Designing an antibody Fv against a DUF1918 protein

A surface that mixes acidic side chains, exposed backbone and hydrophobic residues poses a chemical problem: a binder must cover the nonpolar parts while compensating the polar ones for the water they lose. The site on this target, a DUF1918 domain-containing protein from Micrococcaceae, was such a surface. All structures and binding outcomes described here were computed predictions, and none was measured experimentally.

Target sequence: MPVDKNTVVHSCHELTAGDEIVARSMGSLVHRGRVAERVPDHGLFWIMDELSGGRRLLDMSDLEIVRVPSAAIPANTNTEQTAD

Starting design: VH: QVQLQQSDAELVKPGASVKISCKASGYDFLRSYMHWAKQKPEQGLEWIGYIDARSLNTKYNEKFKGKATLTADKSSSTAYMQLNSLTSEDSAVYFCKRGALSHWGQGTTLTVSS VL: DIQMTQSPASLSVSVGETVTITCRASENVGGVLAWYQQKQGKSPQLLVYAASTLADGVPSRFSGSGSGTQYSLKINSLQSEDFGSYYCQHYLSIPATFGGGTRLEIK

In silico complex, binder last:
Amino acid sequence: MPVDKNTVVHSCHELTAGDEIVARSMGSLVHRGRVAERVPDHGLFWIMDELSGGRRLLDMSDLEIVRVPSAAIPANTNTEQTAD
Amino acid sequence: QVQLQQSDAELVKPGASVKISCKASGYDFLRSYMHWAKQKPEQGLEWIGYIDARSLNTKYNEKFKGKATLTADKSSSTAYMQLNSLTSEDSAVYFCKRGALSHWGQGTTLTVSS
Amino acid sequence: DIQMTQSPASLSVSVGETVTITCRASENVGGVLAWYQQKQGKSPQLLVYAASTLADGVPSRFSGSGSGTQYSLKINSLQSEDFGSYYCQHYLSIPATFGGGTRLEIK
């Protein structure tokens, strides 16, 4: 489900694959991408970095993670929900 | 600036307990896990466990279950590790560490001597 | 538990040389691996995370590589300030095991 507004994420357990996030460090946006997978034992998660197109491992302890609305990037790739 | 200030070195007798503190500043303490590690001379580093400062949930290396107890005080942004039933094998430098990949405290030297 | 086997245990090299330190995991750690530098009497400092990502402020002469069970830290054009101990760590699962360390001594 797309989110309807920006939401600060406090735990990687609040993230789902496909969620779009921005990461901020000391007030500056440093990364943006879609959640690929989580490393739940250690509060980490992989994103597909929007700029590089590659995987990036993010640490919740270093970054403010904000889940952003997916309206600019449609959730229609999840139309395979019926195949879910 | 992120800082982790650990309590002073301890000299204790076998069988005693000690509580090492790690006071955090420069970041949102509740956003991160606090990890702890042990370093003995010639034996390198061992991961002890972590506490999630928000939920207070803990995870331990099985080797340290029963030896170490991790707690946190949200209001003072301070994490604690209590070590029980001390023996000479517990003599080491103990570090706190913000998250899996971030800042380390300066270390607290524990000496257990009869 | 995932064991991390690090080699060599010690290494004596001259300034300007290139050094490679290796770390073998007993199981696939999927690139969820860090490298640390520790100067004598100091706390460890992060050099590389996610196998190959350089931490902020770390000189570009450091690089990490590898995948699966095999990982390396390379130091090009060694400087005098690079001596100390180096450790790998996986942080994929519990416990987040460290390698045994490599003592890097400058000739």

Residues are numbered sequentially along each chain, and antibody residues are marked heavy or light. In the starting model, heavy CDR-H1 and CDR-H3 met a short target helix carrying S61 and D62. Both chains gathered around the target loop containing D41 and H42, and both touched the hydrophobic strand surface formed by target V39, L44, W46 and L57.

Trial 1 combined heavy Y33G and heavy S102G, and ranked far worse than the start. The tyrosine had rested against target H42 and G43, and the serine had hydrogen-bonded to target D62. With both side chains gone, the antibody could not be placed reliably. Lost packing or added flexibility may have contributed, but the replacements were not separated.

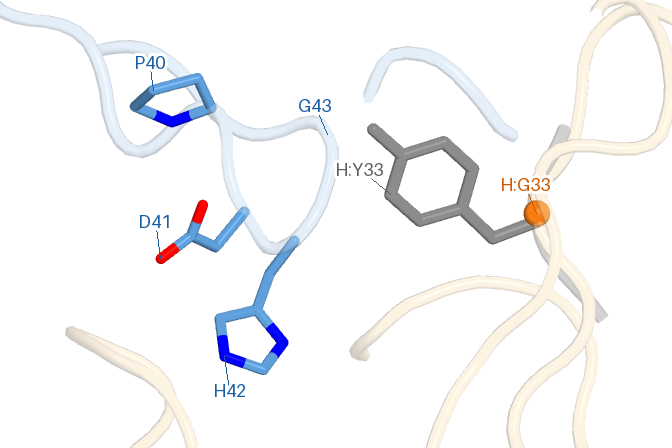
Heavy Y33G beside target P40 to G43, with the old side chain gray, the new residue orange and the target blue, as in all close-ups. Dashes in these pictures mark polar contacts in a single prediction; a bond that most other predictions lack is treated as absent in the text.

Trial 2, light G31D, was predicted to be beneficial. This CDR-L1 glycine had made no consistent contact, whereas aspartate lay against target W46, as light V32 now did too. Fuller coverage of the indole ring was a plausible reason for the gain. This design became the current lead.

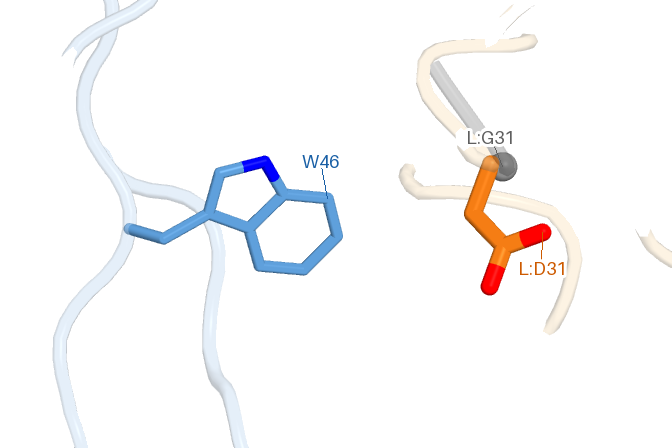
Light G31D beside target W46.

Trial 3 introduced heavy R98Y, and predicted binding was essentially unchanged. The CDR-H3 arginine had hydrogen-bonded to the backbone of target S61 and formed a salt bridge with target D62. Tyrosine made hydrogen bonds to both, suggesting that a neutral donor with enough reach could stand in for the charge. The current lead kept arginine.

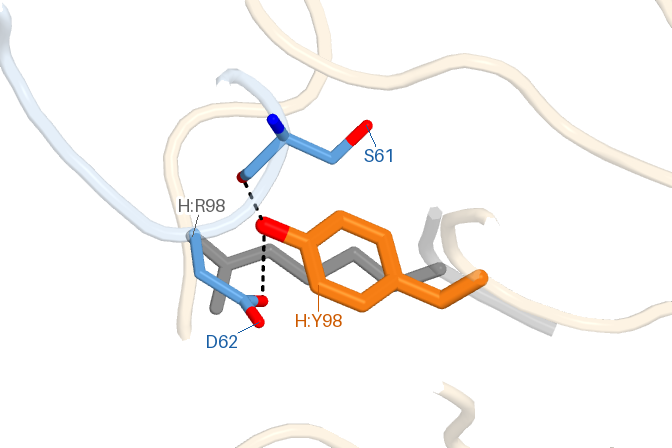
Heavy R98Y beside target S61 and D62.

In trial 4, heavy Y33S ranked worse. Serine preserved this CDR-H1 position's backbone hydrogen bond to target S61 and added another bond to it, but gave up the packing on target H42 and G43. The extra polar contact apparently could not replace an aromatic ring lying across the loop.

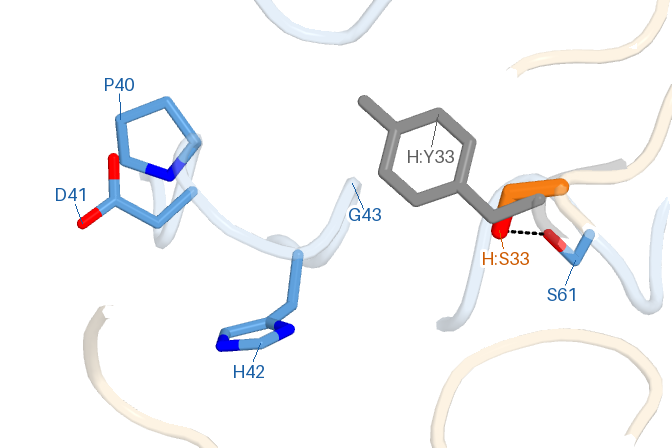
Heavy Y33S beside target P40 to G43 and S61.

Trial 5 paired light G30I with light I94T and was predicted to be strongly deleterious. The glycine had only grazed target W46, while the isoleucine had leaned on target D41 and H42. No dependable binding arrangement emerged, so there were no new contacts to show which replacement was responsible.

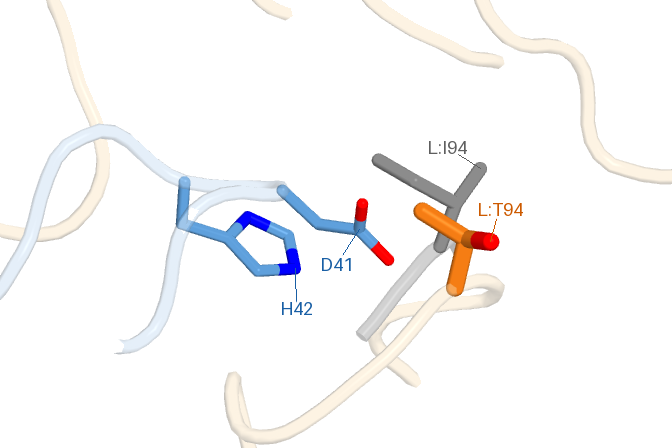
Light I94T beside target D41 and H42.

Trial 6, heavy S102I, was predicted to be neutral and was not retained. Isoleucine, lacking a hydroxyl, lost the hydrogen bond to target D62 and merely brushed it. Some contacts elsewhere with target V39, L44 and D59 also disappeared. The serine's bond therefore seemed dispensable.

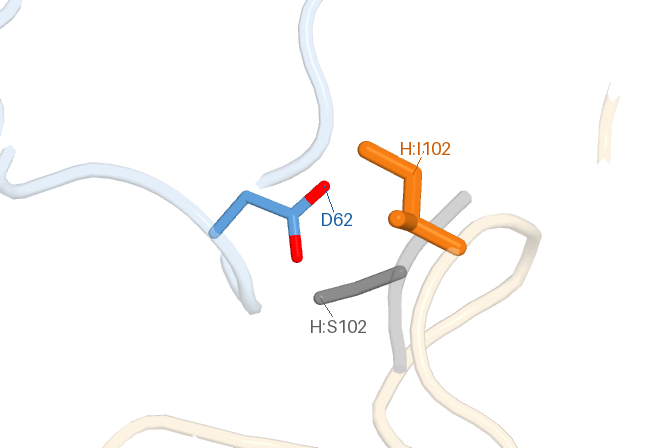
Heavy S102I beside target D62.

Trial 7 made the replacement heavy R98N and ranked far worse. Where arginine had bonded to target S61 and D62, asparagine scarcely reached either, and heavy S32 lost its packing on target S61. Since uncharged tyrosine had been tolerated, insufficient length was a likelier explanation than loss of charge alone.

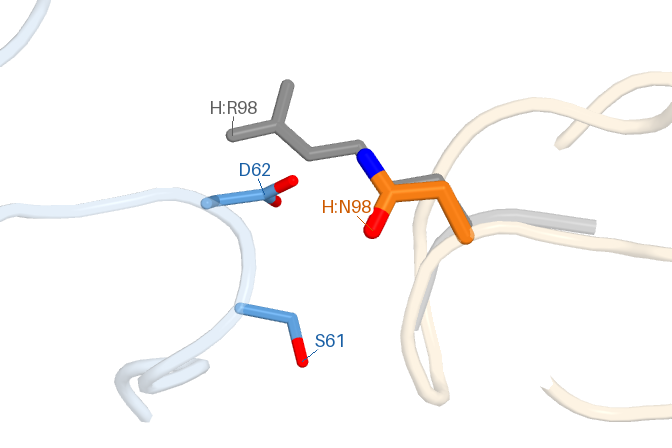
Heavy R98N beside target S61 and D62.

In trial 8, heavy G99R was computed to be unfavorable. Glycine had made only glancing contact with target D59 and S61. Arginine packed on both, formed a salt bridge with target D59 and bonded to the backbone of target G43. However, heavy S32 and Y33 lost contacts with target S61, and heavy A100 lost its packing on target L44. Accommodating the large side chain probably disturbed its neighbors.

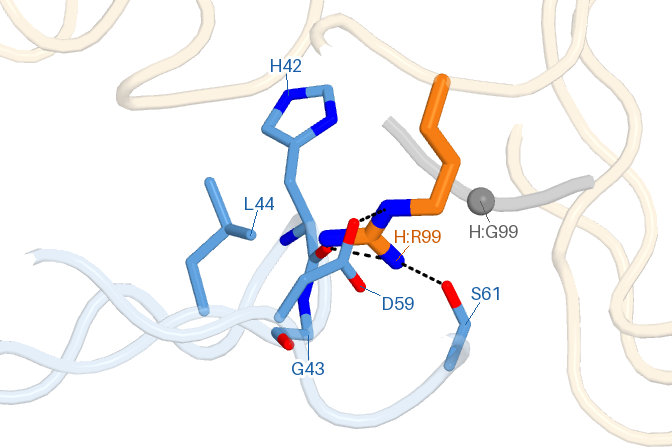
Heavy G99R among target H42, G43, L44, D59 and S61.

Trial 9 combined heavy S32A with light S93T, and predicted binding was improved. Alanine stayed against target S61 but lost the serine's hydrogen bond to its backbone, while threonine kept the main-chain bond to target H42. Heavy R31 gained packing on target S61, and heavy R98 and S102 lost hydrogen bonds to the helix. These contacts neither explained the gain clearly nor assigned it to one replacement. Both were carried into the current lead.

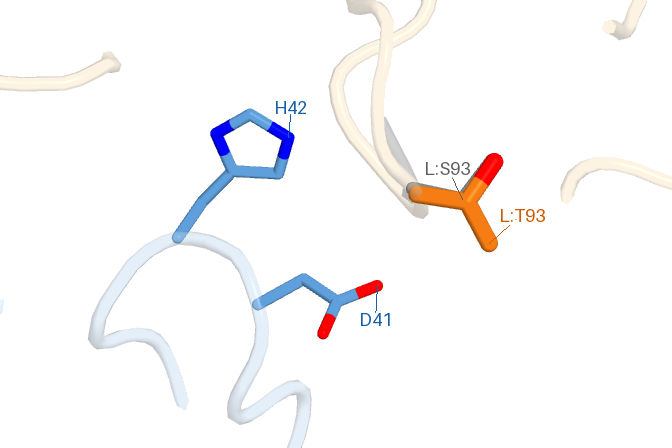
Light S93T beside target D41 and H42.

Trial 10, heavy Y50M, was expected to give a weaker binder. The CDR-H2 tyrosine had hydrogen-bonded to the backbone of target D41 and packed against target D41 and H42. Methionine, with neither a ring nor a side-chain donor, hardly touched them. A new salt bridge between light D31 and target R55 apparently did not compensate.

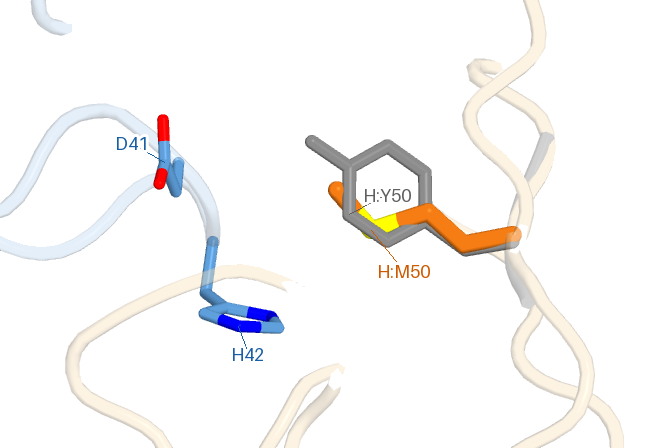
Heavy Y50M beside target D41 and H42.

In trial 11, light Y91W ranked better. The CDR-L3 tyrosine had contacted target H42, L44 and L57, whereas tryptophan kept only H42. Elsewhere, heavy R98 gained hydrogen bonds to the backbone of target S61 and D62, and heavy Q1 met target M26, although heavy R31 and Y50 lost some packing. The larger ring may have helped indirectly by shifting how the antibody sat. This design became the current lead.

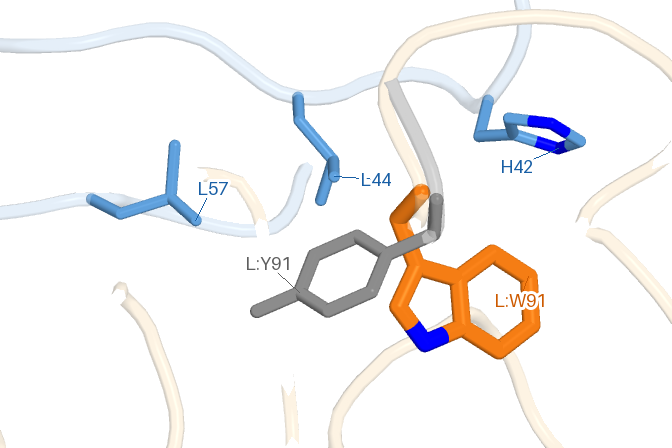
Light Y91W beside target H42, L44 and L57.

Trial 12 joined heavy R98K to heavy S102G and ranked about the same. Lysine kept the salt bridge with target D62 but not arginine's bonds to the helix backbone, and glycine gave up the serine's bond to target D62. This agreed with a need for a long donor at heavy 98 and little need for the serine. Neither replacement was retained.

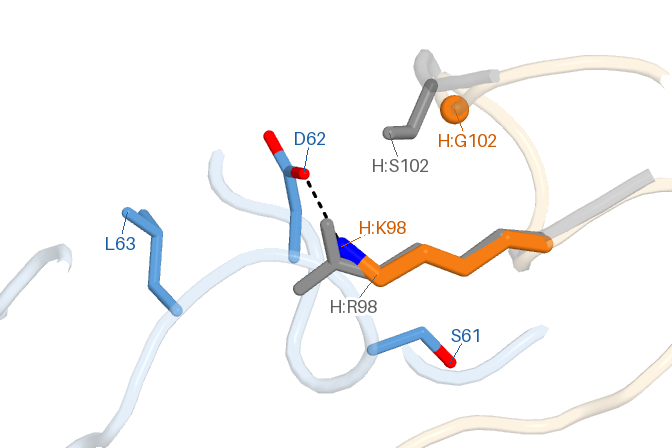
Heavy R98K and heavy S102G beside target S61, D62 and L63.

Trial 13 combined heavy Y33I and heavy G99T, and predicted binding was reduced. Isoleucine lost the ring's contacts with target H42 and G43 and the backbone bond to target S61. Threonine gained a hydrogen bond to target D59 and packed on target S61, which heavy A32 no longer did. Earlier single replacements at both positions had been unfavorable, so either could have contributed.

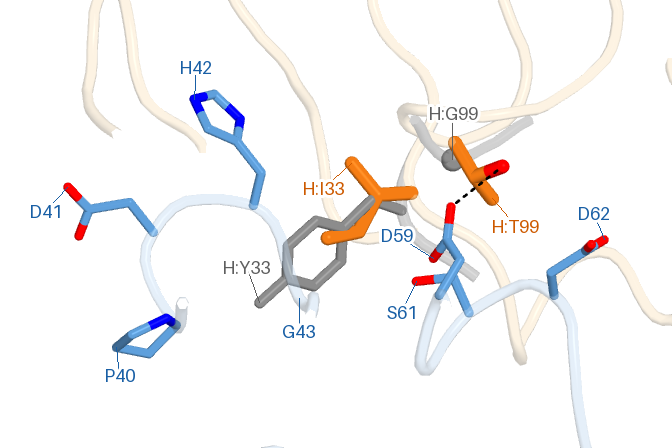
Heavy Y33I and heavy G99T beside target P40 to G43, D59, S61 and D62.

Trial 14, light I94Y, was predicted to be deleterious. Isoleucine had rested on target D41, while tyrosine also reached target H42 and bonded to the D41 backbone. Heavy Y50 lost its own bond to that backbone, and heavy Y33 lost contact with target G43. The new ring may have competed with the heavy chain for the same loop.

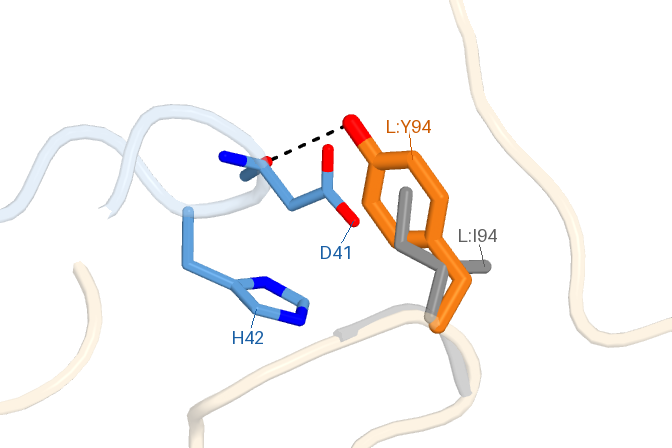
Light I94Y beside target D41 and H42.

Trial 15 paired heavy Y50W with light I94L and was predicted to be neutral. Tryptophan preserved the bond to the backbone of target D41, consistent with an aromatic donor sufficing there. Leucine kept the packing on target D41, adding a main-chain bond to it and contact with target H42. The current lead stayed as it was.

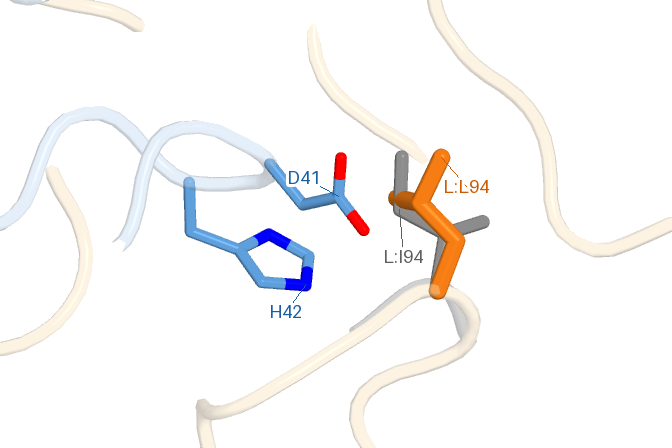
Light I94L beside target D41 and H42.

Trial 16 combined heavy S102R with light V32Y and was computed to be strongly unfavorable. Arginine exchanged the hydrogen bond to target D62 for a salt bridge. Tyrosine extended valine's packing on target V39 and W46 to L44 and L57, and bonded to target E37 and W46. Meanwhile, heavy Y33 lost target G43, and heavy R98 lost its bond to the backbone of target D62. Added bulk at either position may have displaced the antibody, though the contacts did not explain so large a drop.

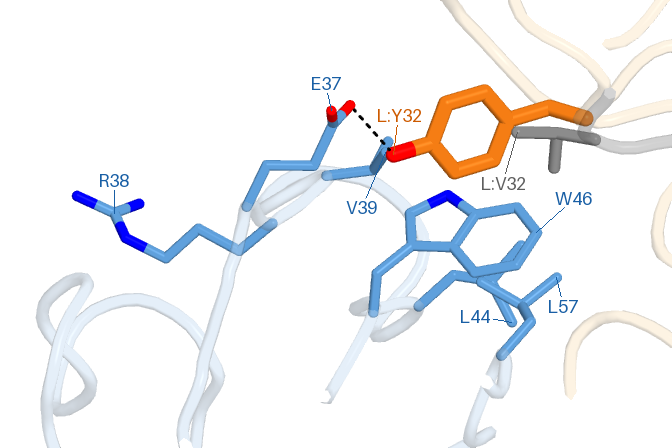
Light V32Y among target E37, R38, V39, L44, W46 and L57.

In trial 17, light I94R left predicted binding about unchanged. Beyond isoleucine's packing on target D41, arginine added hydrogen bonds and a salt bridge to it, and touched target H42. The cost of desolvating and ordering a flexible, charged side chain may have offset these gains. It was not retained.

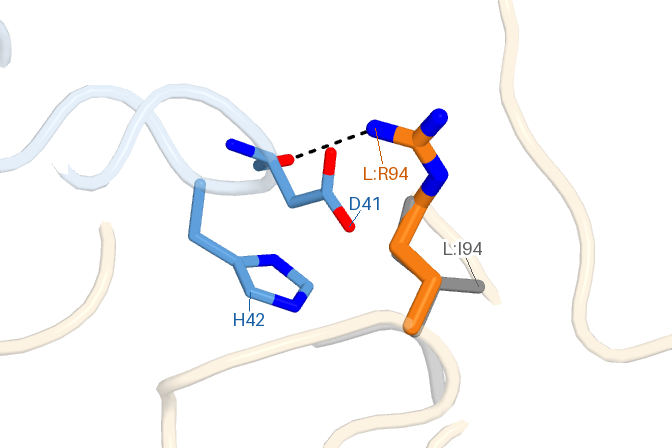
Light I94R beside target D41 and H42.

The best design overall was that of trial 11, carrying heavy S32A and light G31D, Y91W and S93T. It ranked far better than the start, and its interface was predicted with confidence.

Final design: VH: QVQLQQSDAELVKPGASVKISCKASGYDFLRAYMHWAKQKPEQGLEWIGYIDARSLNTKYNEKFKGKATLTADKSSSTAYMQLNSLTSEDSAVYFCKRGALSHWGQGTTLTVSS VL: DIQMTQSPASLSVSVGETVTITCRASENVGDVLAWYQQKQGKSPQLLVYAASTLADGVPSRFSGSGSGTQYSLKINSLQSEDFGSYYCQHWLTIPATFGGGTRLEIK

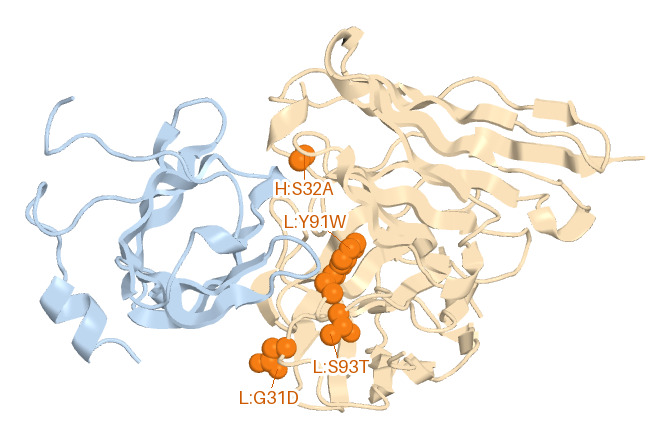
The final complex, with the target pale blue, the binder pale orange and the side chains that differ from the start shown as orange spheres.

At the target helix, the predictions favored a long hydrogen-bond donor at heavy 98 that reached target D62: arginine, tyrosine or, in a paired trial, lysine. At the target loop from D41 to G43, they favored tyrosine at heavy 33, an aromatic donor at heavy 50 and tryptophan at light 91. Aspartate suited light 31, where it covered target W46 and, in the final model, paired with target R55. Alanine at heavy 32 and threonine at light 93 were favored as a pair.

Heavy 102 and light 94 tolerated some variation without benefit. The predictions argued against shortening heavy 98 to asparagine, removing the rings at heavy 33 and 50, replacing glycine at heavy 99, placing tyrosine at light 94, enlarging heavy 102 and light 32 together, or combining light G30I with I94T. On this surface, a replacement that gained contacts of its own often ranked worse when established contacts on the loop and helix were lost with it.